Fitting a nanobody to 5-formyltetrahydrofolate cyclo-ligase

How does a binder cover greasy side chains when charged groups and exposed backbone lie right beside them? That is the problem at this site on 5-formyltetrahydrofolate cyclo-ligase from Corynebacterium renale. Hydrophobic residues from a helix and nearby strands form a patch bordered by glutamates, arginines and a loop, and any polar group stripped of water there needs a new partner.

The target sequence is: MDKSTLRSELRQLRATPRPLADATLSSHCANFIAELGMERPRVAAYVPLDGEPGGQALLPALRATGAELYLPVALPGDTLKWALDTGYLKPGYQGISEPDSQRLPSSLLETCDLVLVPSLGVGAQGHRLGQGGGFYDRTWAAIPTPPRAVAVVYSNEYPVDFNAEPHDMQVSGVITDEGVTLLEP

The starting nanobody is: EVQLQASGGGLVQAGGSLRLSCAASGRTFDIFLMAWFRQAPGKEREFVTAIIWRFRWPSYTDSVKGRFTISRDNAKNTVYLEMNSLKPEDTAVYYCATALRKENKDYRDPDNIDYWGQGTQVTVSS

Here is the predicted structure of the unmutated complex.
């Protein structure tokens, strides 16, 4: 399926709030972090926009793990930058909330033990369908040793069938409200 | 209870590659992770990499990220460590390690490891 058509269909399905699914998948994200076997693992995550998986439940669940959390800072036409989560967010580019802390380079991801990425869908082979802004794809392409990433989607958004492109990032796992699925490289 | 057999060490020139393997036997059902630690002369044993068994999720100490890859062979209770772009500072005895699940423990601390293999020497000449 064409990516633009699939994005429109998936966004339309997300228009109906899913607070129970948000709470459940947020718990799965927190449990996965706990299973890393580390004190204070370094975790890059995201700030859910309206309708994104995890909703308002995600960040509280991640903060409760004790992980050192880094959240994205989007700048127009650029790769993603990162900032340490202090528990306080400020408005950012186009209303995307970001942490009120020092901005760090994209290469911070090379030091992370886990990266949770927002996605609209994931293909059976792990290709990530994003919102179309290209931030994550550009960021991964710019990092010499990109980290393994786990996509966070609702259960109906994995697997989805679409025409993946060579530059679409591939994820190493998928977390949904039904649980965690890890993908073989 | 769990026996670990490591192999694959040797002498290699800087920039070269080696592959280590570690086979687990005995009571392997409850393994939570398998790991590699290393000990250079005069230094304490330090964490290199681990793989969470159930999830096959790897972690790496910063100095080896992008150069080393840990992987698991599902059929053989075996992990591999592919070491590329080796540097003289990678010279050490490498120890395979495993741990059972423990709540609220950091497995990068060698005191939280349950079983150790025999070391295998890796020497990187300049």
């Amino acid at each position: 399926m064409d990516k633009s058509t699939l994005r429109s269909e998936l966004r339309q399905l997300r228009a109906t709030p899913r607070p129970l699914a948000d709470a459940t998948l947020s718990s799965h994200c927190a449990n996965f972090i706990a299973e890393l076997g580390m004190e204070r693992p370094r975790v890059a995550a995201y700030v859910p926009l309206d309708g994104e998986p995890g909703g308002q439940a995600l960040l509280p669940a991640l903060r409760a793990t004790g992980a050192e959390l880094y959240l994205p800072v989007a700048l127009p036409g650029d790769t993603l930058k990162w900032a340490l989560d202090t528990g306080y967010l400020k408005p950012g580019y186009q209303g995307i909330s970001e942490p009120d802390s020092q901005r760090l380079p994209s290469s911070l991801l090379e030091t992370c033990d886990l990266v949770l990425v927002p996605s609209l869908g994931v293909g059976a082979q792990g290709h990530r369908l994003g919102q179309g802004g290209g931030f994550y794809d550009r960021t991964w392409a710019a990092i010499p040793t990109p980290p393994r990433a786990v996509a966070v989607v609702y259960s109906n958004e994995y697997p989805v069938d679409f025409n993946a492109e060579p530059h679409d990032m591939q994820v190493s796992g998928v977390i949904t409200d039904e649980g965690v699925t890890l993908l073989e490289p | 209870e769990v026996q670990l057999q490591a192999s694959g060490g040797g002498l290699v020139q800087a920039g070269g590659s080696l592959r280590l393997s570690c086979a687990a036997s005995g009571r392997t059902f409850d393994i939570f992770l398998m790991a590699w630690f290393r000990q250079a002369p005069g230094k304490e044993r330090e964490f290199v990499t681990a793989i969470i068994w159930r999830f096959r999720w790897p972690s790496y100490t910063d100095s080896v990220k992008g150069r080393f890859t840990i992987s698991r062979d599902n059929a053989k209770n075996t992990v591999y460590l592919e070491m590329n772009s080796l540097k003289p500072e990678d010279t050490a005895v490498y120890y395979c390690a495993t741990a059972l699940r423990k709540e609220n423990k950091d497995y990068r601390d060698p005191d939280n490891i349950d079983y150790w293999g025999q070391g295998t020497q890796v020497t990187v000449s300049s």

All structures and binding outcomes here are computer predictions, not measurements. Residues are numbered sequentially along each chain, not by an antibody scheme. Each variant is made from, and compared with, the best design so far, called the parent sequence.

At the start, the binder's CDR2 loop lays Ile52, Phe55 and Trp57 on the hydrophobic patch, while CDR3 runs along the target loop from Gly37 to Glu39.

Q: What happens with F32K in CDR1 plus D106R and R108M in CDR3?

A: The variant ranks worse. In the parent sequence, binder Phe32 rests on target Gly37, and binder Asp106 and Arg108 lie against target Met38. Asp106 also hydrogen-bonds to the backbone of target Glu39, despite their like charges. An arginine might seem a more natural neighbour for that glutamate, but the variant cannot be placed reliably, so its contacts are unknown.

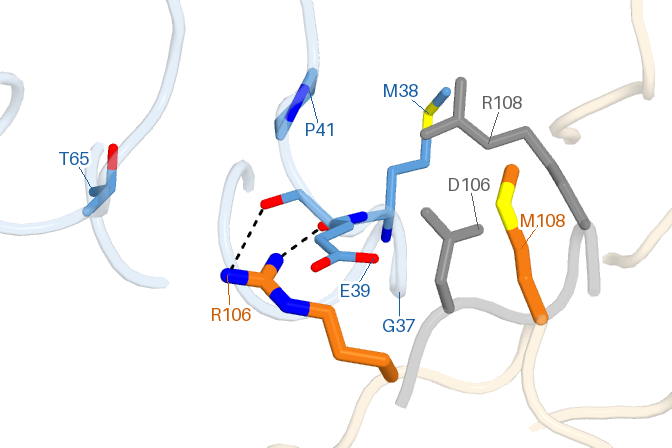
D106R and R108M near target Gly37, Met38 and Glu39, with old side chains in gray, new ones in orange and target residues in blue. Throughout, dashed lines are the polar contacts of just the one model drawn; the description keeps to bonds found in a majority of the models.

Q: How do S59M, K105N and D106Y fare together?

A: They rank worse. Binder Ser59 and Lys105 only graze the target loop, so Asp106 has the most to lose. Tyrosine would remove the repulsion with target Glu39 but might disturb the backbone hydrogen bond. No dependable structure emerges to check this.

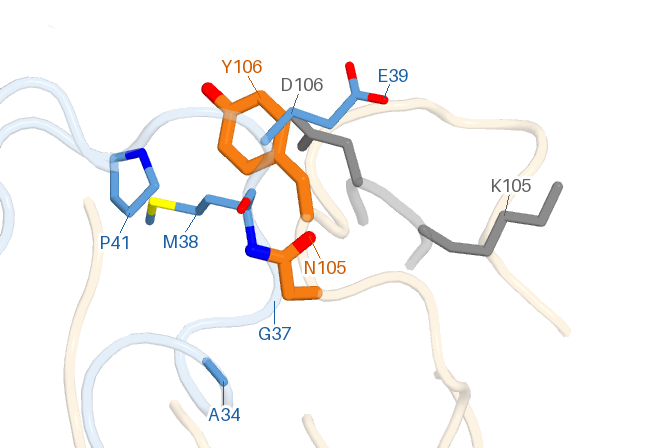
D106Y and K105N, overlaid on the parent's pose, beside target Gly37, Met38 and Glu39.

Q: What does Y107I do alone?

A: This change ranks worse. Binder Tyr107, in CDR3, sits against target Gly37, and their backbones share a hydrogen bond. Isoleucine could in principle keep that bond, but the variant's position is uncertain and the contacts leave the result unexplained.

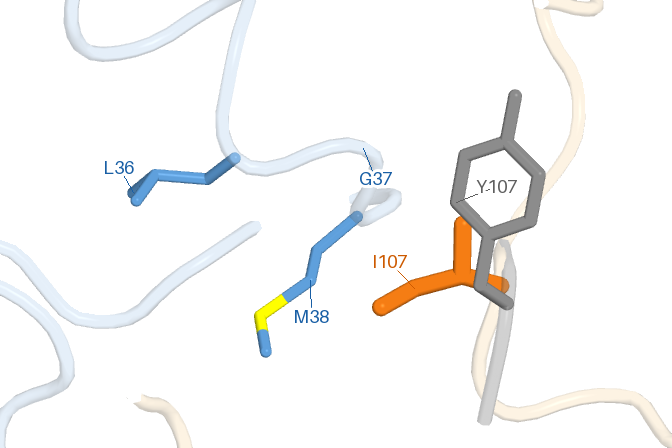
Y107I beside target Leu36, Gly37 and Met38.

Q: And P58L, in CDR2?

A: It also ranks worse, with no clear binding geometry. Binder Pro58 leans on target Arg148 and directly follows the binder's Trp57. Because proline restricts the backbone, it may help shape the loop in a way that leucine cannot.

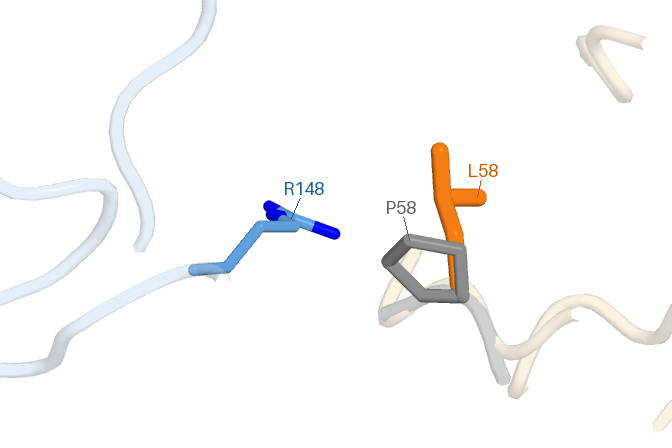
P58L next to target Arg148.

Q: What comes of combining F32I, P58I and Y107N?

A: The result ranks far worse. It replaces both aromatic rings that touch target Gly37, along with the proline against target Arg148. The new contacts cannot be trusted, and the loss cannot be assigned to any one change.

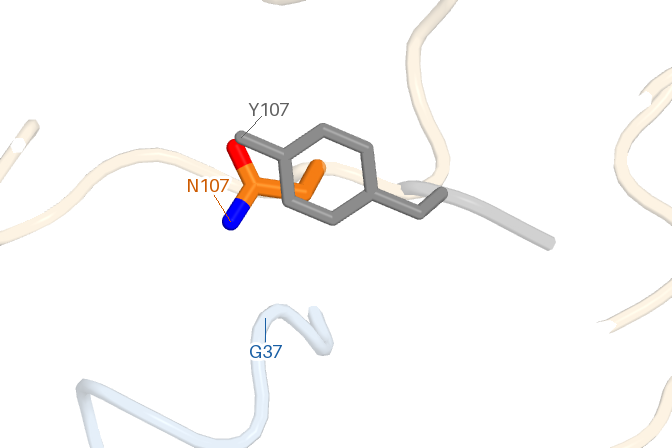
Y107N beside target Gly37.

Q: What about F55L together with Y107I?

A: This pair ranks better and becomes the parent sequence. Binder Leu55 touches target Phe32, Glu35 and Leu182, as the phenylalanine does, and binder Ile107 keeps the contact and backbone bond with target Gly37. Elsewhere, binder Trp57 loses touch with target Leu182, and binder Arg101 loses its salt bridge to target Glu35.

Since Y107I alone ranks worse, F55L makes the difference, at least alongside Ile107. The smaller, more pliable leucine may fit the helix more comfortably, though the contacts show no obvious gain.

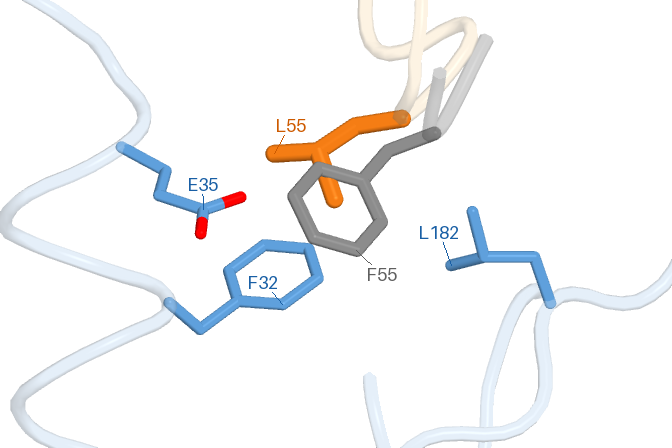
F55L among target Phe32, Glu35 and Leu182.

Q: How does the design respond to F32Y, R54K and D109K?

A: It ranks far better, and all three changes are carried forward. Where binder Phe32 simply rests on target Gly37, Tyr32 hydrogen-bonds to the backbone of target Glu35 and Gly37. Binder Asp109 has no lasting contact, whereas Lys109 forms a salt bridge with target Glu39. Binder position 54 only brushes target Leu182 either way.

A hydroxyl suits the exposed backbone at the end of a helix, and a positive charge suits a glutamate. Either could contribute, but neither is tested alone.

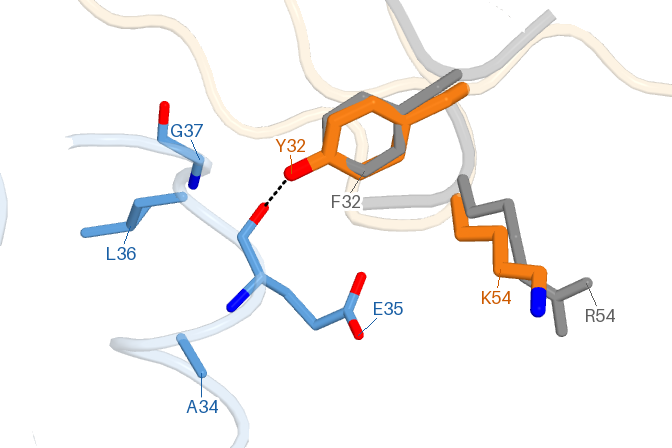
F32Y and R54K, with the target stretch from Ala34 to Gly37.

Q: What follows from P58R, I107V and K109R?

A: The variant ranks far worse. Binder Arg58 brings a positive charge close to target Arg148, binder Arg109 fails to keep the salt bridge with target Glu39, and binder Arg56 loses its own with target Glu184. Binder Val107 preserves the interactions with target Gly37. Poorer charge pairing probably outweighs the contacts gained, which include a hydrogen bond from binder Lys65 to the backbone of target Cys112.

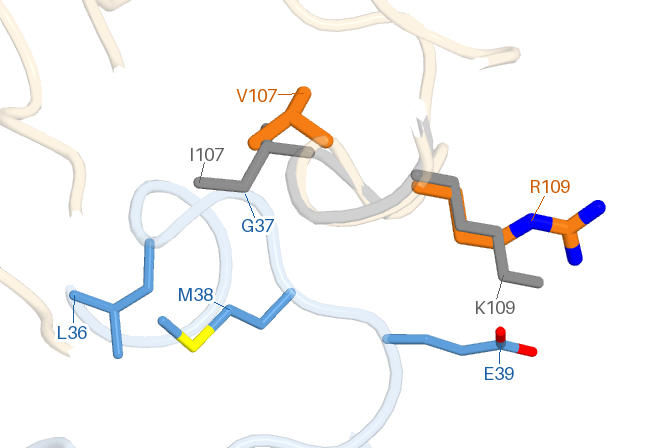
I107V and K109R along target Leu36 to Glu39.

Q: Where do K54D and R56H leave the design?

A: It ranks far worse and has no reliable placement. Binder Lys54 hardly meets the target, but Arg56 pairs with target Glu184. Histidine is shorter and mostly neutral, so it is unlikely to maintain that salt bridge, and a nearby aspartate may add repulsion.

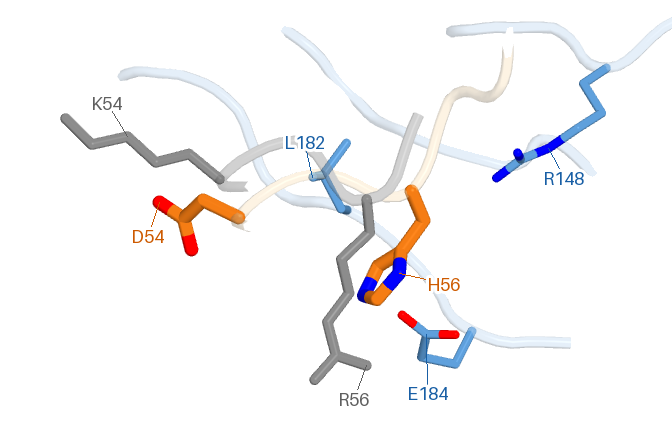
R56H and K54D, overlaid on the parent's pose, near target Arg148, Leu182 and Glu184.

Q: What is the effect of P58Y with D106Y?

A: Together they rank far worse. Bulky rings replace the proline against target Arg148 and the aspartate bonded to the backbone of target Glu39. Crowding or altered loop shapes could be responsible, but the modelled complex is too uncertain to tell.

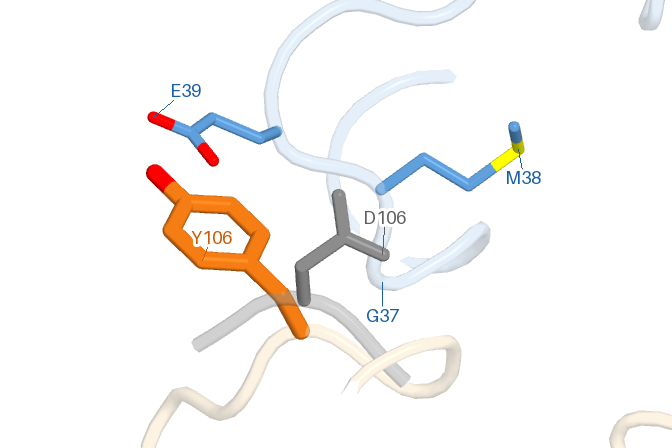
D106Y beside target Gly37, Met38 and Glu39.

Q: How about L55V, W57I and P58W, all in CDR2?

A: This set ranks far worse, and no convincing arrangement is found. In the parent sequence, binder Trp57 nestles among target Phe32, Leu36, Leu114, Arg148, Val150 and Ser172, and hydrogen-bonds to the backbone of target Asp113. Isoleucine has neither the broad ring nor its NH donor. That is a plausible cause, although shortening binder Leu55 and replacing Pro58 may also matter.

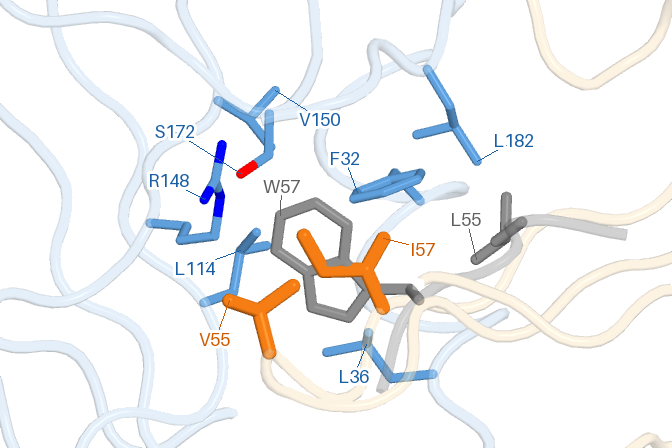
W57I and L55V with target Phe32, Leu36, Leu114, Arg148 and Val150.

Q: What do W53V, P58T and K102I bring?

A: They rank worse. Binder position 53 makes no persistent contact before or after, and Thr58 gains a hydrogen bond to target Arg148. Binder Lys102 lies against target Ala34 and Glu35, whereas Ile102 meets target Gly37, and binder Ile52 loses contact with target Leu36. The new bond apparently does not make up for what is lost, which includes a positive charge beside a glutamate.

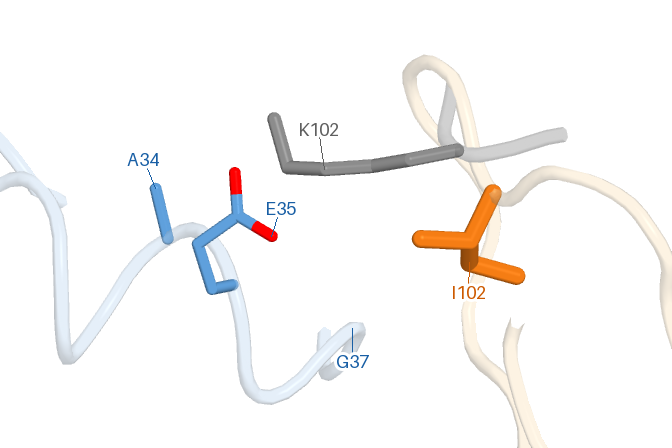
K102I near target Ala34, Glu35 and Gly37.

Q: How does a variant with I52M, R56K and P58Q compare?

A: It ranks far worse. The original binder residues meet target Leu36, Glu184 and Arg148, respectively. Methionine stays hydrophobic and lysine stays positive, but their shapes differ from those they replace, and glutamine lacks proline's constraint. Without a trustworthy structure, the cause remains open.

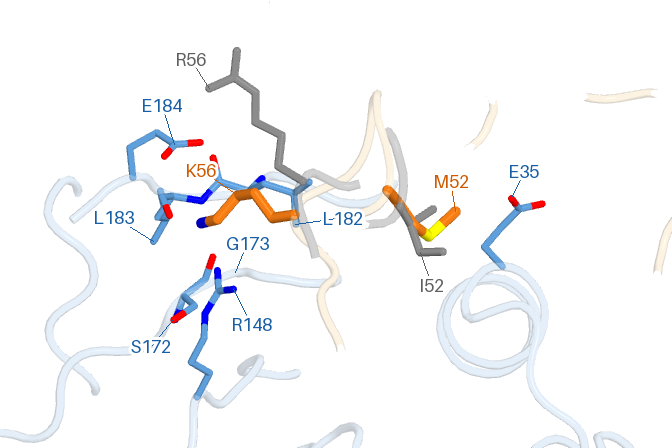
R56K and I52M, overlaid on the parent's pose, with target Glu35, Arg148, Leu182 and Glu184.

Q: What results from L55I, R56T and P58V?

A: The combination ranks worse. Binder Ile55 keeps target Phe32 but loses Glu35, and binder Thr56 only skims target Glu184 and Arg148, forming no salt bridge. Binder Val58 still touches Arg148. Binder Ile52, Trp57 and Lys65 lose contact with target Leu36, Ser172 and Thr111, respectively, suggesting a looser fit beyond the changed positions.

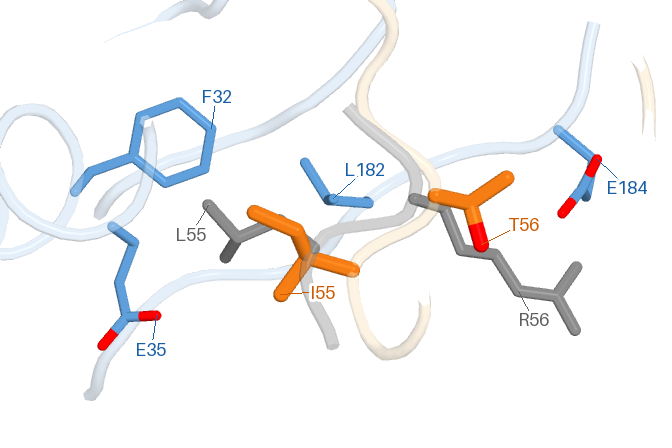
L55I and R56T near target Phe32, Glu35, Leu182 and Glu184.

Q: What does A99I, in CDR3, do alone?

A: It ranks better and is kept. Neither alanine nor isoleucine holds a contact with the target here, so direct interactions do not explain the gain. The larger side chain may support CDR3 from within the nanobody.

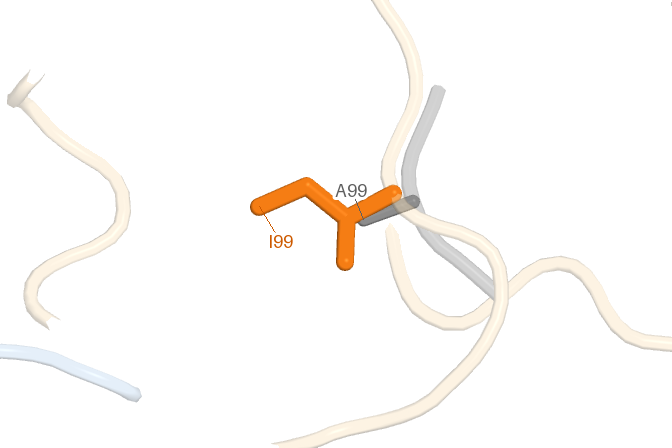
A99I, with no target residue close enough to be drawn.

The best design overall carries F32Y, R54K, F55L, A99I, Y107I and D109K. It ranks far better than the start, and its interface is predicted with moderate confidence.

Its sequence is: EVQLQASGGGLVQAGGSLRLSCAASGRTFDIYLMAWFRQAPGKEREFVTAIIWKLRWPSYTDSVKGRFTISRDNAKNTVYLEMNSLKPEDTAVYYCATILRKENKDIRKPDNIDYWGQGTQVTVSS

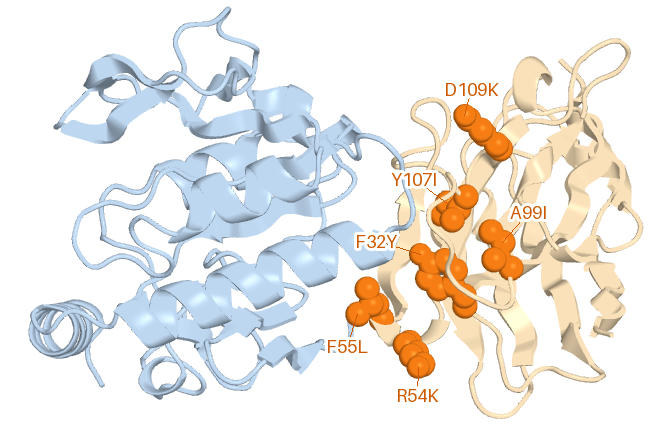
The whole final complex, with the target in pale blue, the binder in pale orange and side chains that differ from the start as orange spheres.

What, then, does this target want? On the hydrophobic patch, the predictions favor a binder with a broad, hydrogen-bonding Trp57, flanked by aliphatic Ile52 and Leu55, with Pro58 against target Arg148. Along the helix end and loop, they favor partners for the target's backbone: binder Tyr32, Asp106, Ile107 and Arg108 all make such bonds in the final model. Isoleucine is preferred to alanine at binder position 99.

Around the rim, the predictions favor opposite charges, with binder Arg56 facing target Glu184 and framework Asp62 facing target Arg42. The salt bridge from binder Lys109 is absent from the final model, so it appears less secure.

The predictions argue against shrinking binder Trp57, replacing Arg56 or Asp106, or putting positive charge beside target Arg148, although that evidence comes from combined changes. They also favor leaving binder Pro58 alone, since every variant that replaces it ranks worse or far worse.